# Fitting antibody loops to a mixed polar surface

How does an antibody grip a surface where acidic, basic and hydrophobic side chains lie beside open loops? Charged and polar groups give up water on binding, so each buried one needs a well-placed partner in return. Our target, an antibiotic biosynthesis monooxygenase from Gemmatimonadota, poses this problem to an antibody Fv.

Target sequence: MPRVLTAVRVTVGPAQETEWLATVHALAARLVSRGMHLWVFRARDEAGAFLEFTEGKDDAQHRRHGPADAEEAGLERRLLELAHYPTTSVPVWEEVPTPSPEARS

Starting heavy and light variable domains: VH: EVQLVESGGALVQPGRSLRLSCAASGFTFSRYNMHWVRQAPGKGLEWVSGINGSGSSTGYADSVKGRFTISRDNAKNSLYLQVNSLRAEDTALYYCVKAEFAIRSEYWNNIGFDYWGQGTLVTVSS VL: DIVMTQFPLSLPVTPGEPASISCRSSQSLLDSNGNNYLDWYLQKPGQSPQLLIYLNTIRASGVPDRFSGSGSGTDFTLKISRVEAEDVGVYYCMQSFDGPTFGQGTRLEIK

The predicted pose of the binder on its target:
């Protein structure tokens, strides 16, 4: 089952950036305990622009990732309050596996 | 305050078609998955169809696949259900339903139907 | 489709006493994230349904803590620790693991 990824372009105002990053990292820490990943990358040449990646080990996990409790639901809502997330369609990507190194002799 | 107002229900003959509408307000419509749930008179609840926030993904109950089409217009804050080839067993009160969570992904989900409209009645009778 | 079976179908109770409603699914509702995709709804007389519990254990906003969900996999229970007159209505479980399906409903009445 291939890994699945979404990537979302997010813009964050300078006054909200510190709290937004803290909120993303708090959610990411909770997701890693379930084998998922949430990563953010800053645009080097555009202030306040980020790519937010959500990765699941397969499509079922990625499709079904909802908040595990009320605290996590609050983190999800806070992200949307702090930053501009797109409302248009965002494609879902699946991993193309790297060939096994066992053929290296 | 979240409000969902359905319309378009009517008394129709079998084989006919209707378009049900739902006007949404009080929340950022495009960020939420939306659903239709129906309830036949004196009976229980039946999920009919769902659509994700962007409209890119849809789902249908087996009883309506091929006959019903869900859609949304995010510029108009409106959800639709095109109901074709109506049968007597489609007679029901049709609810417009909002999912609990604001969506950051392209997948639809069915978790937590937190707001329901008052419903629009479709009666299929000869 | 996943079949949801509720019991009892009719539940007369005395105010102040506890109540339990059971729901059984034909397939496990537990995913690899550890979530059980089971919701509870209440439809009061003459009203639209309202969400009580989602993901088996999380109360919706404004729902009193006398309502609780428990169970896992295929067997789930909604408990009301002390029934109040305003709790009268039909209770539905719903699975959201796949295309959603509802139980038949449990009618709770005050005796």
């Amino acid at each position: 089952m291939p890994r699945v990824l979404t990537a979302v372009r997010v813009t964050v105002g300078p006054a909200q950036e510190t709290e937004w990053l803290a909120t993303v990292h708090a959610l990411a820490a909770r997701l890693v305990s379930r084998g998922m990943h949430l990563w953010v990358f800053r645009a080097r040449d555009e202030a306040g622009a980020f790519l937010e990646f959500t990765e699941g080990k397969d499509d079922a996990q990625h499709r079904r990732h909802g908040p595990a409790d009320a605290e996590e639901a609050g983190l999800e809502r806070r992200l949307l309050e702090l930053a501009h997330y797109p409302t248009t369609s965002v494609p879902v990507w699946e991993e193309v596996p790297t060939p096994s190194p066992e053929a290296r002799s | 305050e979240v409000q969902l107002v359905e319309s378009g229900g009517a008394l129709v003959q079998p084989g006919r078609s209707l378009r049900l509408s739902c006007a949404a307000s009080g929340f950022t419509f495009s960020r939420y998955n939306m659903h239709w749930v129906r309830q036949a008179p004196g009976k229980g609840l039946e999920w009919v169809s769902g659509i994700n926030g962007s409209g890119s993904s849809t789902g249908y109950a087996d009883s309506v696949k091929g006959r019903f089409t869900i859609s949304r217009d995010n510029a108009k804050n409106s959800l639709y259900l095109q109901v074709n080839s109506l049968r007597a067993e489609d007679t029901a009160l049709y609810y417009c339903v909002k999912a609990e969570f604001a969506i950051r992904s392209e997948y639809w989900n069915n978790i937590g139907f937190d707001y329901w409209g008052q419903g629009t009645l479709v009666t299929v009778s000869s | 489709d996943i079949v949801m079976t509720q019991f009892p179908l009719s539940l007369p109770v005395t105010p102040g006493e506890p109540a339990s409603i059971s729901c059984r699914s034909s397939q496990s509702l537990l995913d690899s994230n550890g979530n059980n995709y089971l919701d509870w709804y209440l439809q009061k007389p003459g009203q639209s349904p309202q969400l009580l519990i989602y993901l088996n254990t999380i109360r919706a906003s404004g729902v009193p803590d006398r309502f609780s969900g428990s169970g896992s996999g295929t067997d789930f229970t909604l408990k009301i620790s002390r029934v109040e007159a305003e709790d009268v209505g039909v209770y539905y479980c719903m699975q959201s693991f796949d295309g959603p399906t509802f139980g038949q409903g449990t009618r709770l009445e005050i005796k």

Every structure and effect here comes from comparing computed models of the complex, and none is measured. Residues are numbered sequentially along each chain, not by an antibody convention. Antibody residues are marked heavy-chain or light-chain, and all others belong to the target. Each step mutates the parent, meaning the best design so far.

## 1. Light-chain S32A, N33H and Y37G

These mutations all lie in CDR-L1. Light-chain Ser32 grazes Lys57 and Gln61, light-chain Asn33 rests against Arg34 and hydrogen-bonds to Gln61, and light-chain Tyr37 bonds to the Arg64 backbone.

When they are applied, binding should weaken, so the parent stays. The model cannot place the antibody reliably. Lost hydrogen bonds are a plausible cause, but we cannot single out one mutation.

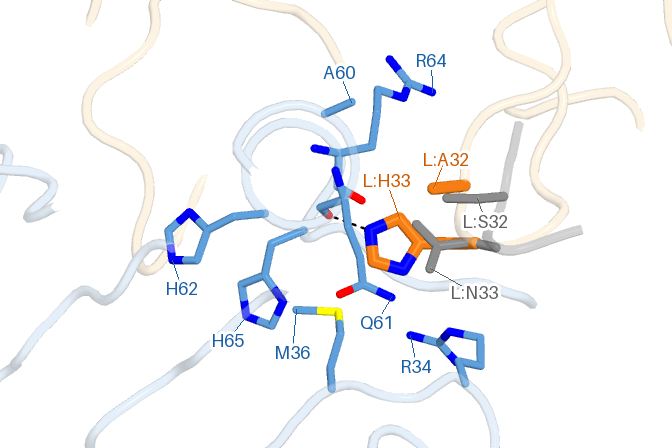
Light-chain N33H and S32A near Arg34, Gln61 and Arg64, with old side chains in gray, new ones in orange and target residues in blue. The close-ups each come from a single predicted structure, whose polar contacts are dashed; the text counts only contacts that most of the models share.

## 2. Heavy-chain S56G

Heavy-chain Ser56, in CDR-H2, only brushes Ser89.

The antibody carrying S56G roughly matches the parent in predicted binding and is not adopted. Glycine makes no consistent contact, which suggests that the serine side chain contributes little.

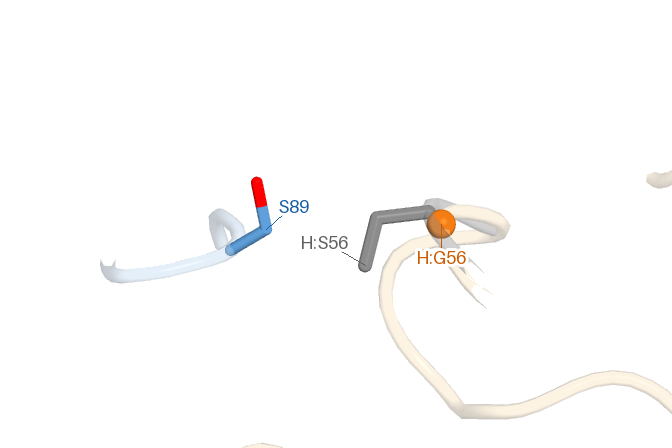
Heavy-chain S56G beside Ser89.

## 3. Heavy-chain E106S

Heavy-chain Glu106, in CDR-H3, lies against the loop residues Ser89 and Val90.

What E106S produces is weaker predicted binding, and we keep the parent. No dependable pose emerges. Serine is shorter and uncharged, so the position may need reach, a carboxylate or both.

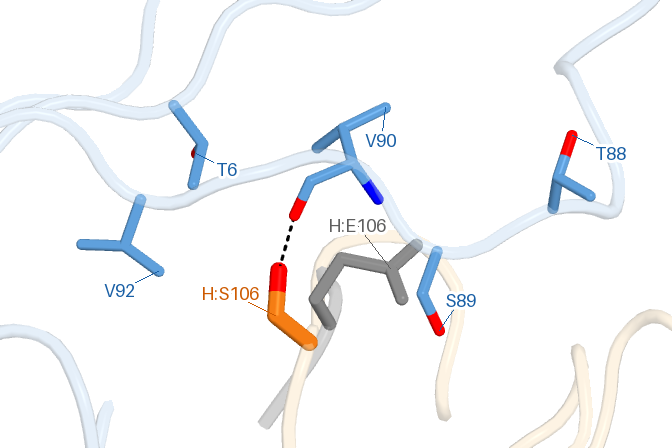
Heavy-chain E106S near Thr88, Ser89 and Val90.

## 4. Heavy-chain A99E

Heavy-chain Ala99 sits at the base of CDR-H3, with no lasting target contact.

With A99E applied, binding should strengthen, and this design becomes the parent. The glutamate makes no steady contact either, but heavy-chain Trp108 gains a backbone-to-backbone hydrogen bond with Arg63. The effect is probably indirect, perhaps through the shape of the loop.

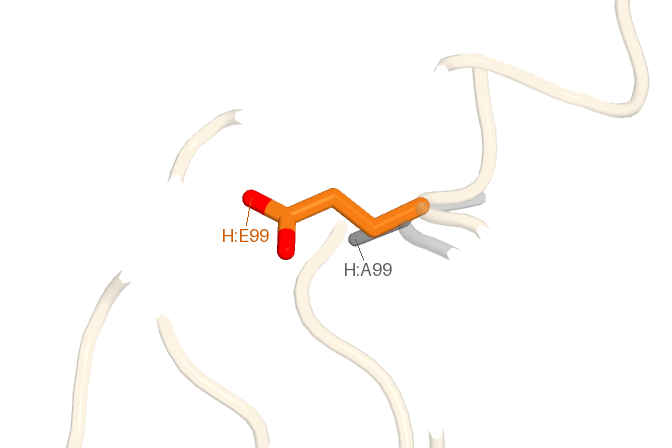
Heavy-chain A99E, with no target residue close enough to draw.

## 5. Heavy-chain I103N, E106D and I111R

Within CDR-H3, heavy-chain Ile103 skims Leu80, while heavy-chain Ile111 has no regular partner. Heavy-chain Glu106 touches Ser89 and Val90 and now also bonds to the Val90 backbone.

This triple mutant is predicted to outperform the parent, and all three mutations carry forward. Heavy-chain Asn103 still skims Leu80, heavy-chain Asp106 preserves the Val90 bond, and heavy-chain Arg111 adds a bond to the Pro67 backbone. The credit cannot be divided. Still, set beside E106S, the result suggests that the carboxylate matters more than the full length of glutamate.

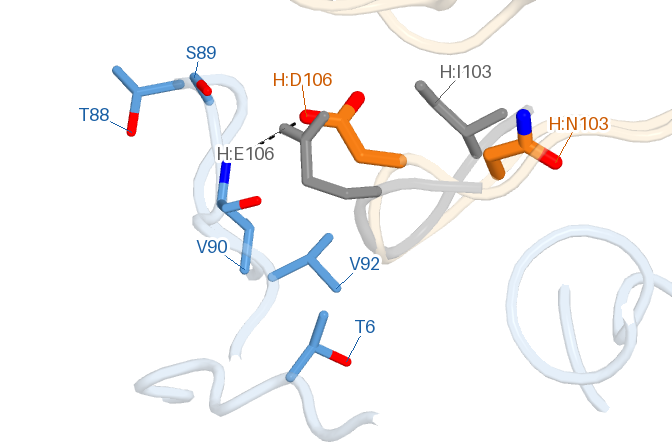
Heavy-chain E106D and I103N, with Thr88, Ser89 and Val90.

## 6. Heavy-chain R31D

Heavy-chain Arg31, in CDR-H1, lies across Leu80 and Tyr85 and hydrogen-bonds to the backbone of Tyr85 and Pro86.

R31D yields much weaker predicted binding and is discarded. The pose becomes uncertain. Arginine offers a long stem for packing and a tip that donates hydrogen bonds to backbone carbonyls, and aspartate probably replaces neither.

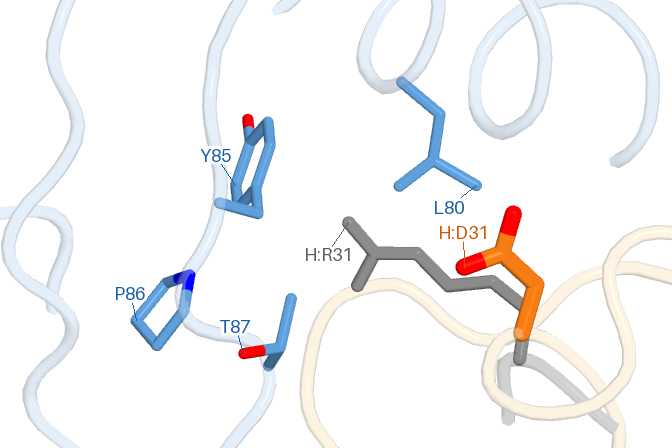
Heavy-chain R31D near Leu80, Tyr85 and Pro86.

## 7. Heavy-chain R111F with light-chain I58V and F97Y

Heavy-chain Arg111 bonds to the Pro67 backbone, and light-chain Ile58, in CDR-L2, contacts Asp69. Light-chain Phe97, in CDR-L3, leans on Arg64 and bonds to it through its own backbone.

When these are applied, binding should weaken, leaving the parent in place. Heavy-chain Phe111 merely grazes Pro67, light-chain Val58 loses Asp69, and light-chain Tyr97 keeps the backbone bond but not the packing. New contacts elsewhere, including a bond from heavy-chain Ser105 to His65, apparently fail to offset these combined losses.

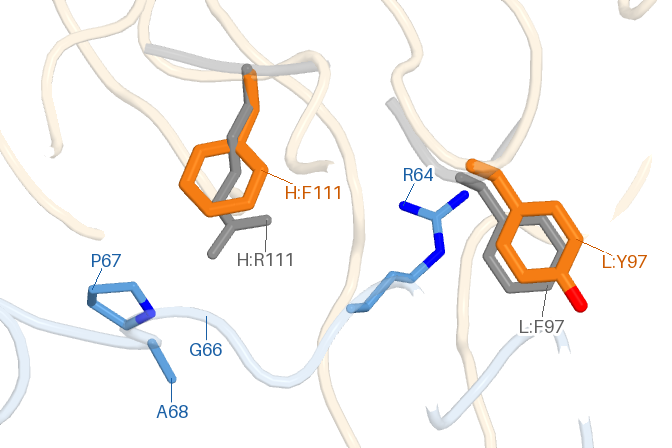
Heavy-chain R111F and light-chain F97Y, with Arg64, Pro67 and Ala68.

## 8. Heavy-chain W108I

Heavy-chain Trp108, in CDR-H3, pairs its backbone with that of Arg63.

The W108I antibody falls far below the parent in predicted binding and is dropped. The model finds no trustworthy placement for it. Isoleucine could in principle make the same backbone bond, so the large indole ring may be what holds the loop in position.

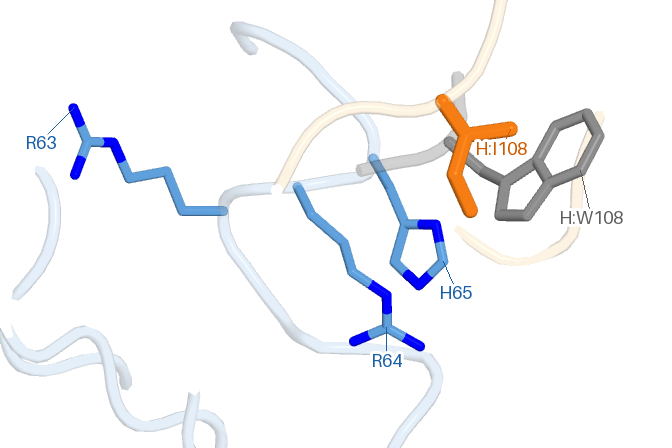
Heavy-chain W108I beside Arg63, Arg64 and His65.

## 9. Heavy-chain S105F

Heavy-chain Ser105, in CDR-H3, makes only glancing contact with His65 and the strand residue Val8.

What S105F gives is weaker modelled binding, so serine stays. The new ring nestles against Thr6, Val8 and Tyr85, while light-chain Asn33 trades its Gln61 bond for one to the Arg34 backbone. The extra bulk may shift the whole antibody at a cost greater than the packing repays.

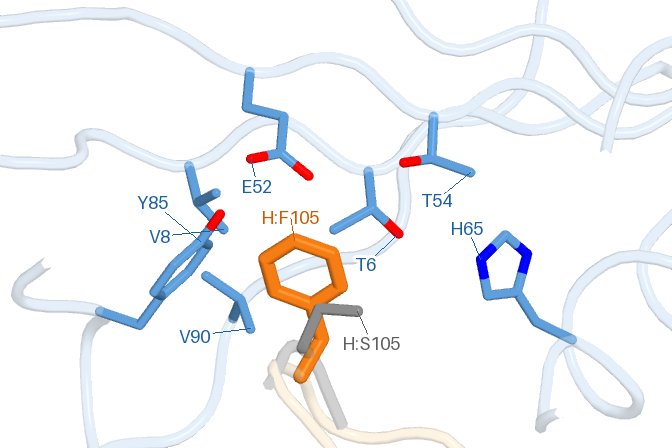
Heavy-chain S105F among Thr6, Val8, His65 and Tyr85.

## 10. Light-chain S32G

Light-chain Ser32 lightly touches Arg34 and Gln61.

With S32G applied, binding should weaken, and the parent stands. Glycine has no steady target contact, but so small a loss hardly explains the result. A more flexible CDR-L1 is one possibility.

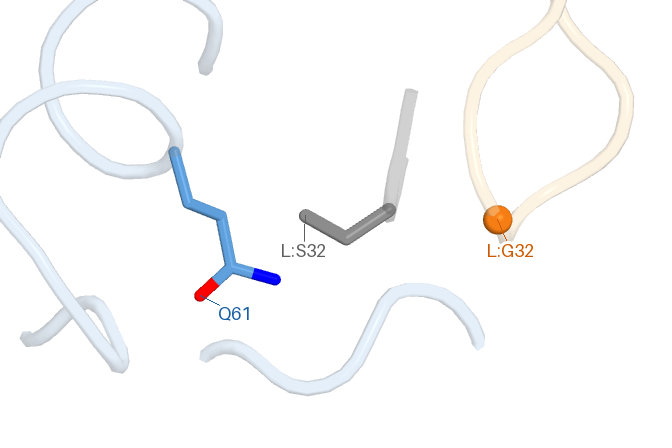
Light-chain S32G near Gln61.

## 11. Heavy-chain R104V

Heavy-chain Arg104, in CDR-H3, forms salt bridges with Glu52 on a strand and Glu76 on a helix. It also lies against Leu79, Leu80 and Tyr85.

The R104V design is predicted to underperform the parent by a wide margin and is rejected. No convincing pose remains. Valine is short and neutral, so it presumably leaves both glutamates without their partner.

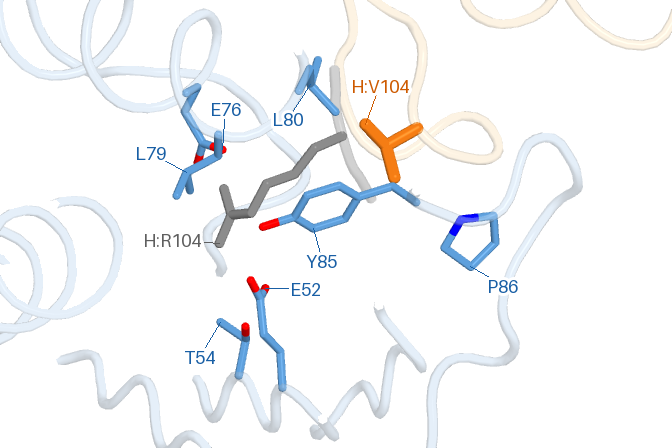
Heavy-chain R104V with Glu52, Glu76, Leu79 and Tyr85.

## 12. Heavy-chain S56L

We return to heavy-chain Ser56 and its faint contact with Ser89.

S56L brings much weaker predicted binding and is not kept. Leucine presses against Ser89, while light-chain Asn33 loses its bond to Gln61. Since glycine is tolerated here, the likely trouble is bulk, which may nudge the antibody out of position.

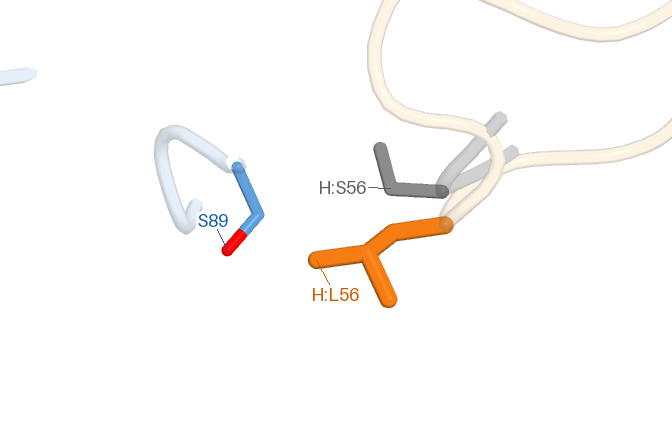
Heavy-chain S56L beside Ser89.

## 13. Light-chain D31S

Light-chain Asp31, in CDR-L1, forms a salt bridge with Arg64.

When D31S is applied, binding should strengthen greatly, and this design becomes the parent. Light-chain Ser31 sits against His65 and hydrogen-bonds to it. Heavy-chain Ser30 and Arg31 gain contact with Thr87, and heavy-chain Ser54 with Thr88, although heavy-chain Arg31 and Arg111 lose their bonds to Pro86 and Pro67.

Why might giving up a salt bridge help? In the new pose light-chain Asp98 pairs with Arg64, so that charge still has a partner. The small, neutral serine may let the target loop around His65 settle into a better fit.

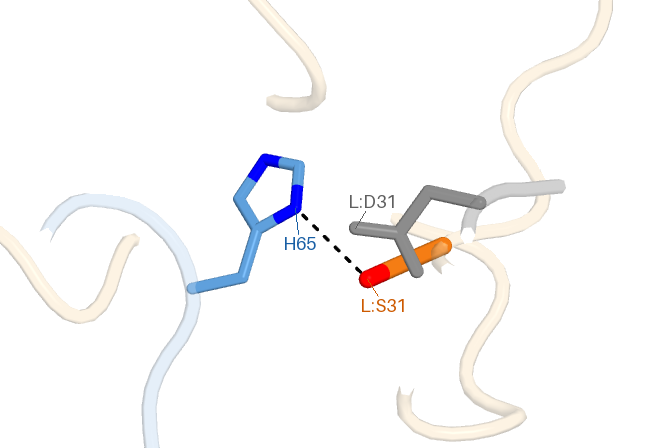
Light-chain D31S beside His65, with the old antibody laid onto the new pose.

## 14. Light-chain N35Q

Light-chain Asn35, in CDR-L1, hydrogen-bonds to the backbone of Pro67 and Ala68.

The antibody with N35Q trails the parent badly in predicted binding, so asparagine remains. Glutamine touches Ala68 but makes neither bond. Heavy-chain contacts with Arg63, Thr88 and Ser89 also lapse, though heavy-chain Arg111 regains its Pro67 bond. One extra methylene probably carries the amide past its partners.

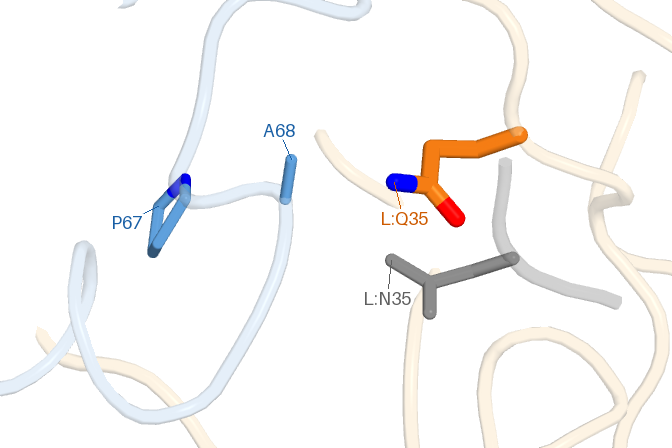
Light-chain N35Q beside Pro67 and Ala68.

## 15. Heavy-chain W108F and N109D with light-chain F97Y

Heavy-chain Trp108 pairs backbones with Arg63 and rests on Arg64, while heavy-chain Asn109 pairs backbones with Arg64. Light-chain Phe97 now lies against His65 and bonds to it through its own backbone.

What these mutations produce is far weaker predicted binding, and none is retained. Heavy-chain Phe108 and Asp109 make only marginal contact, and light-chain Tyr97 switches to Arg64. The lost backbone pairing is a likely cause, consistent with W108I, but no mutation is isolated here.

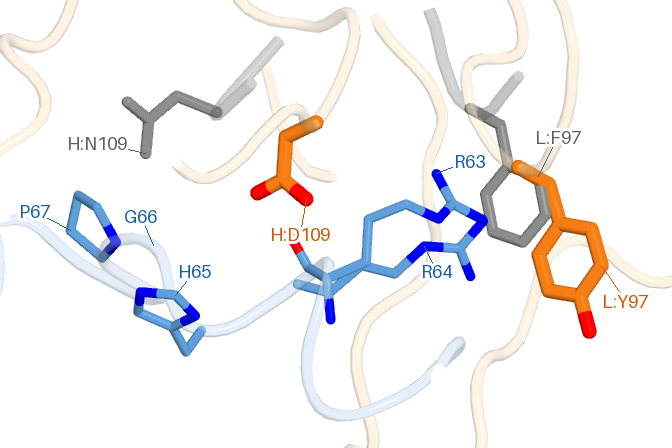
Heavy-chain N109D and light-chain F97Y, with Arg63, Arg64 and His65.

## 16. Heavy-chain R104K

Heavy-chain Arg104 bridges Glu52 and Glu76 while resting against Leu79 and Tyr85.

With R104K applied, binding should weaken sharply, so the parent is unchanged. Lysine keeps the packing and the Glu52 salt bridge but only touches Glu76, and heavy-chain Phe101 loses contact with Glu76 and Arg77. Together with R104V, this suggests that charge alone is insufficient: arginine's broad guanidinium can span both carboxylates, whereas lysine's compact tip serves one.

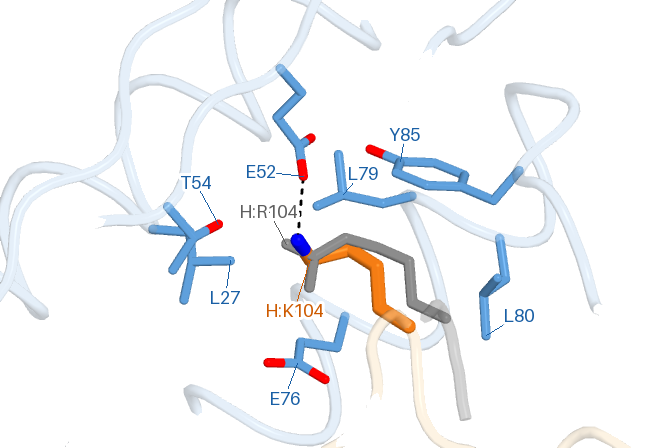
Heavy-chain R104K with Glu52, Glu76, Leu79 and Tyr85.

## The resulting antibody

The best design comes from step 13 and carries heavy-chain A99E, I103N, E106D and I111R with light-chain D31S. Its predicted binding is far better than that of the starting antibody, and its interface is modelled with confidence.

Final sequences: VH: EVQLVESGGALVQPGRSLRLSCAASGFTFSRYNMHWVRQAPGKGLEWVSGINGSGSSTGYADSVKGRFTISRDNAKNSLYLQVNSLRAEDTALYYCVKEEFANRSDYWNNRGFDYWGQGTLVTVSS VL: DIVMTQFPLSLPVTPGEPASISCRSSQSLLSSNGNNYLDWYLQKPGQSPQLLIYLNTIRASGVPDRFSGSGSGTDFTLKISRVEAEDVGVYYCMQSFDGPTFGQGTRLEIK

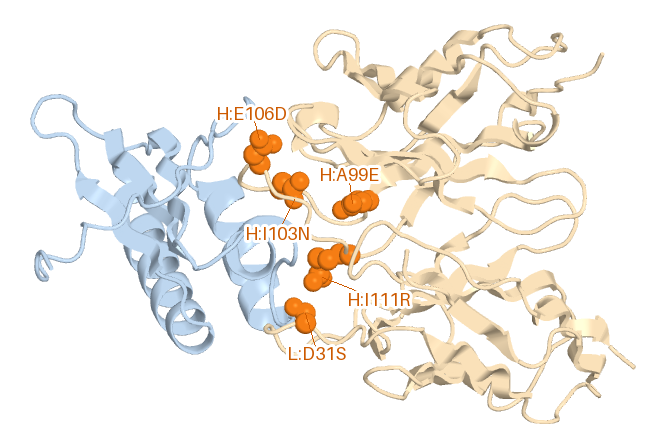
The whole final complex, with the target in pale blue, the antibody in pale orange and side chains that differ from the start as orange spheres.

## What this target wants

The predictions favor arginine at heavy-chain 104, between Glu52 and Glu76, and at heavy-chain 31, along Leu80 and Tyr85. They also favor a carboxylate at heavy-chain 106, where the final aspartate bonds to the Val90 backbone and pairs with Arg63. Glutamate at heavy-chain 99 appears to help indirectly.

Along the stretch from Arg63 to Ala68, the models prefer precise hydrogen bonding. Heavy-chain Trp108 and Asn109 pair with the target backbone, light-chain Ser31 and Phe97 meet His65, and light-chain Asn35 has the right length for Pro67 and Ala68.

The predictions argue against bulk at heavy-chain 56 and 105, aspartate at position 31 of either chain, and glycine at light-chain 32. Even conservative swaps, such as lysine for heavy-chain Arg104 or glutamine for light-chain Asn35, are predicted to be costly where one side chain must reach several partners.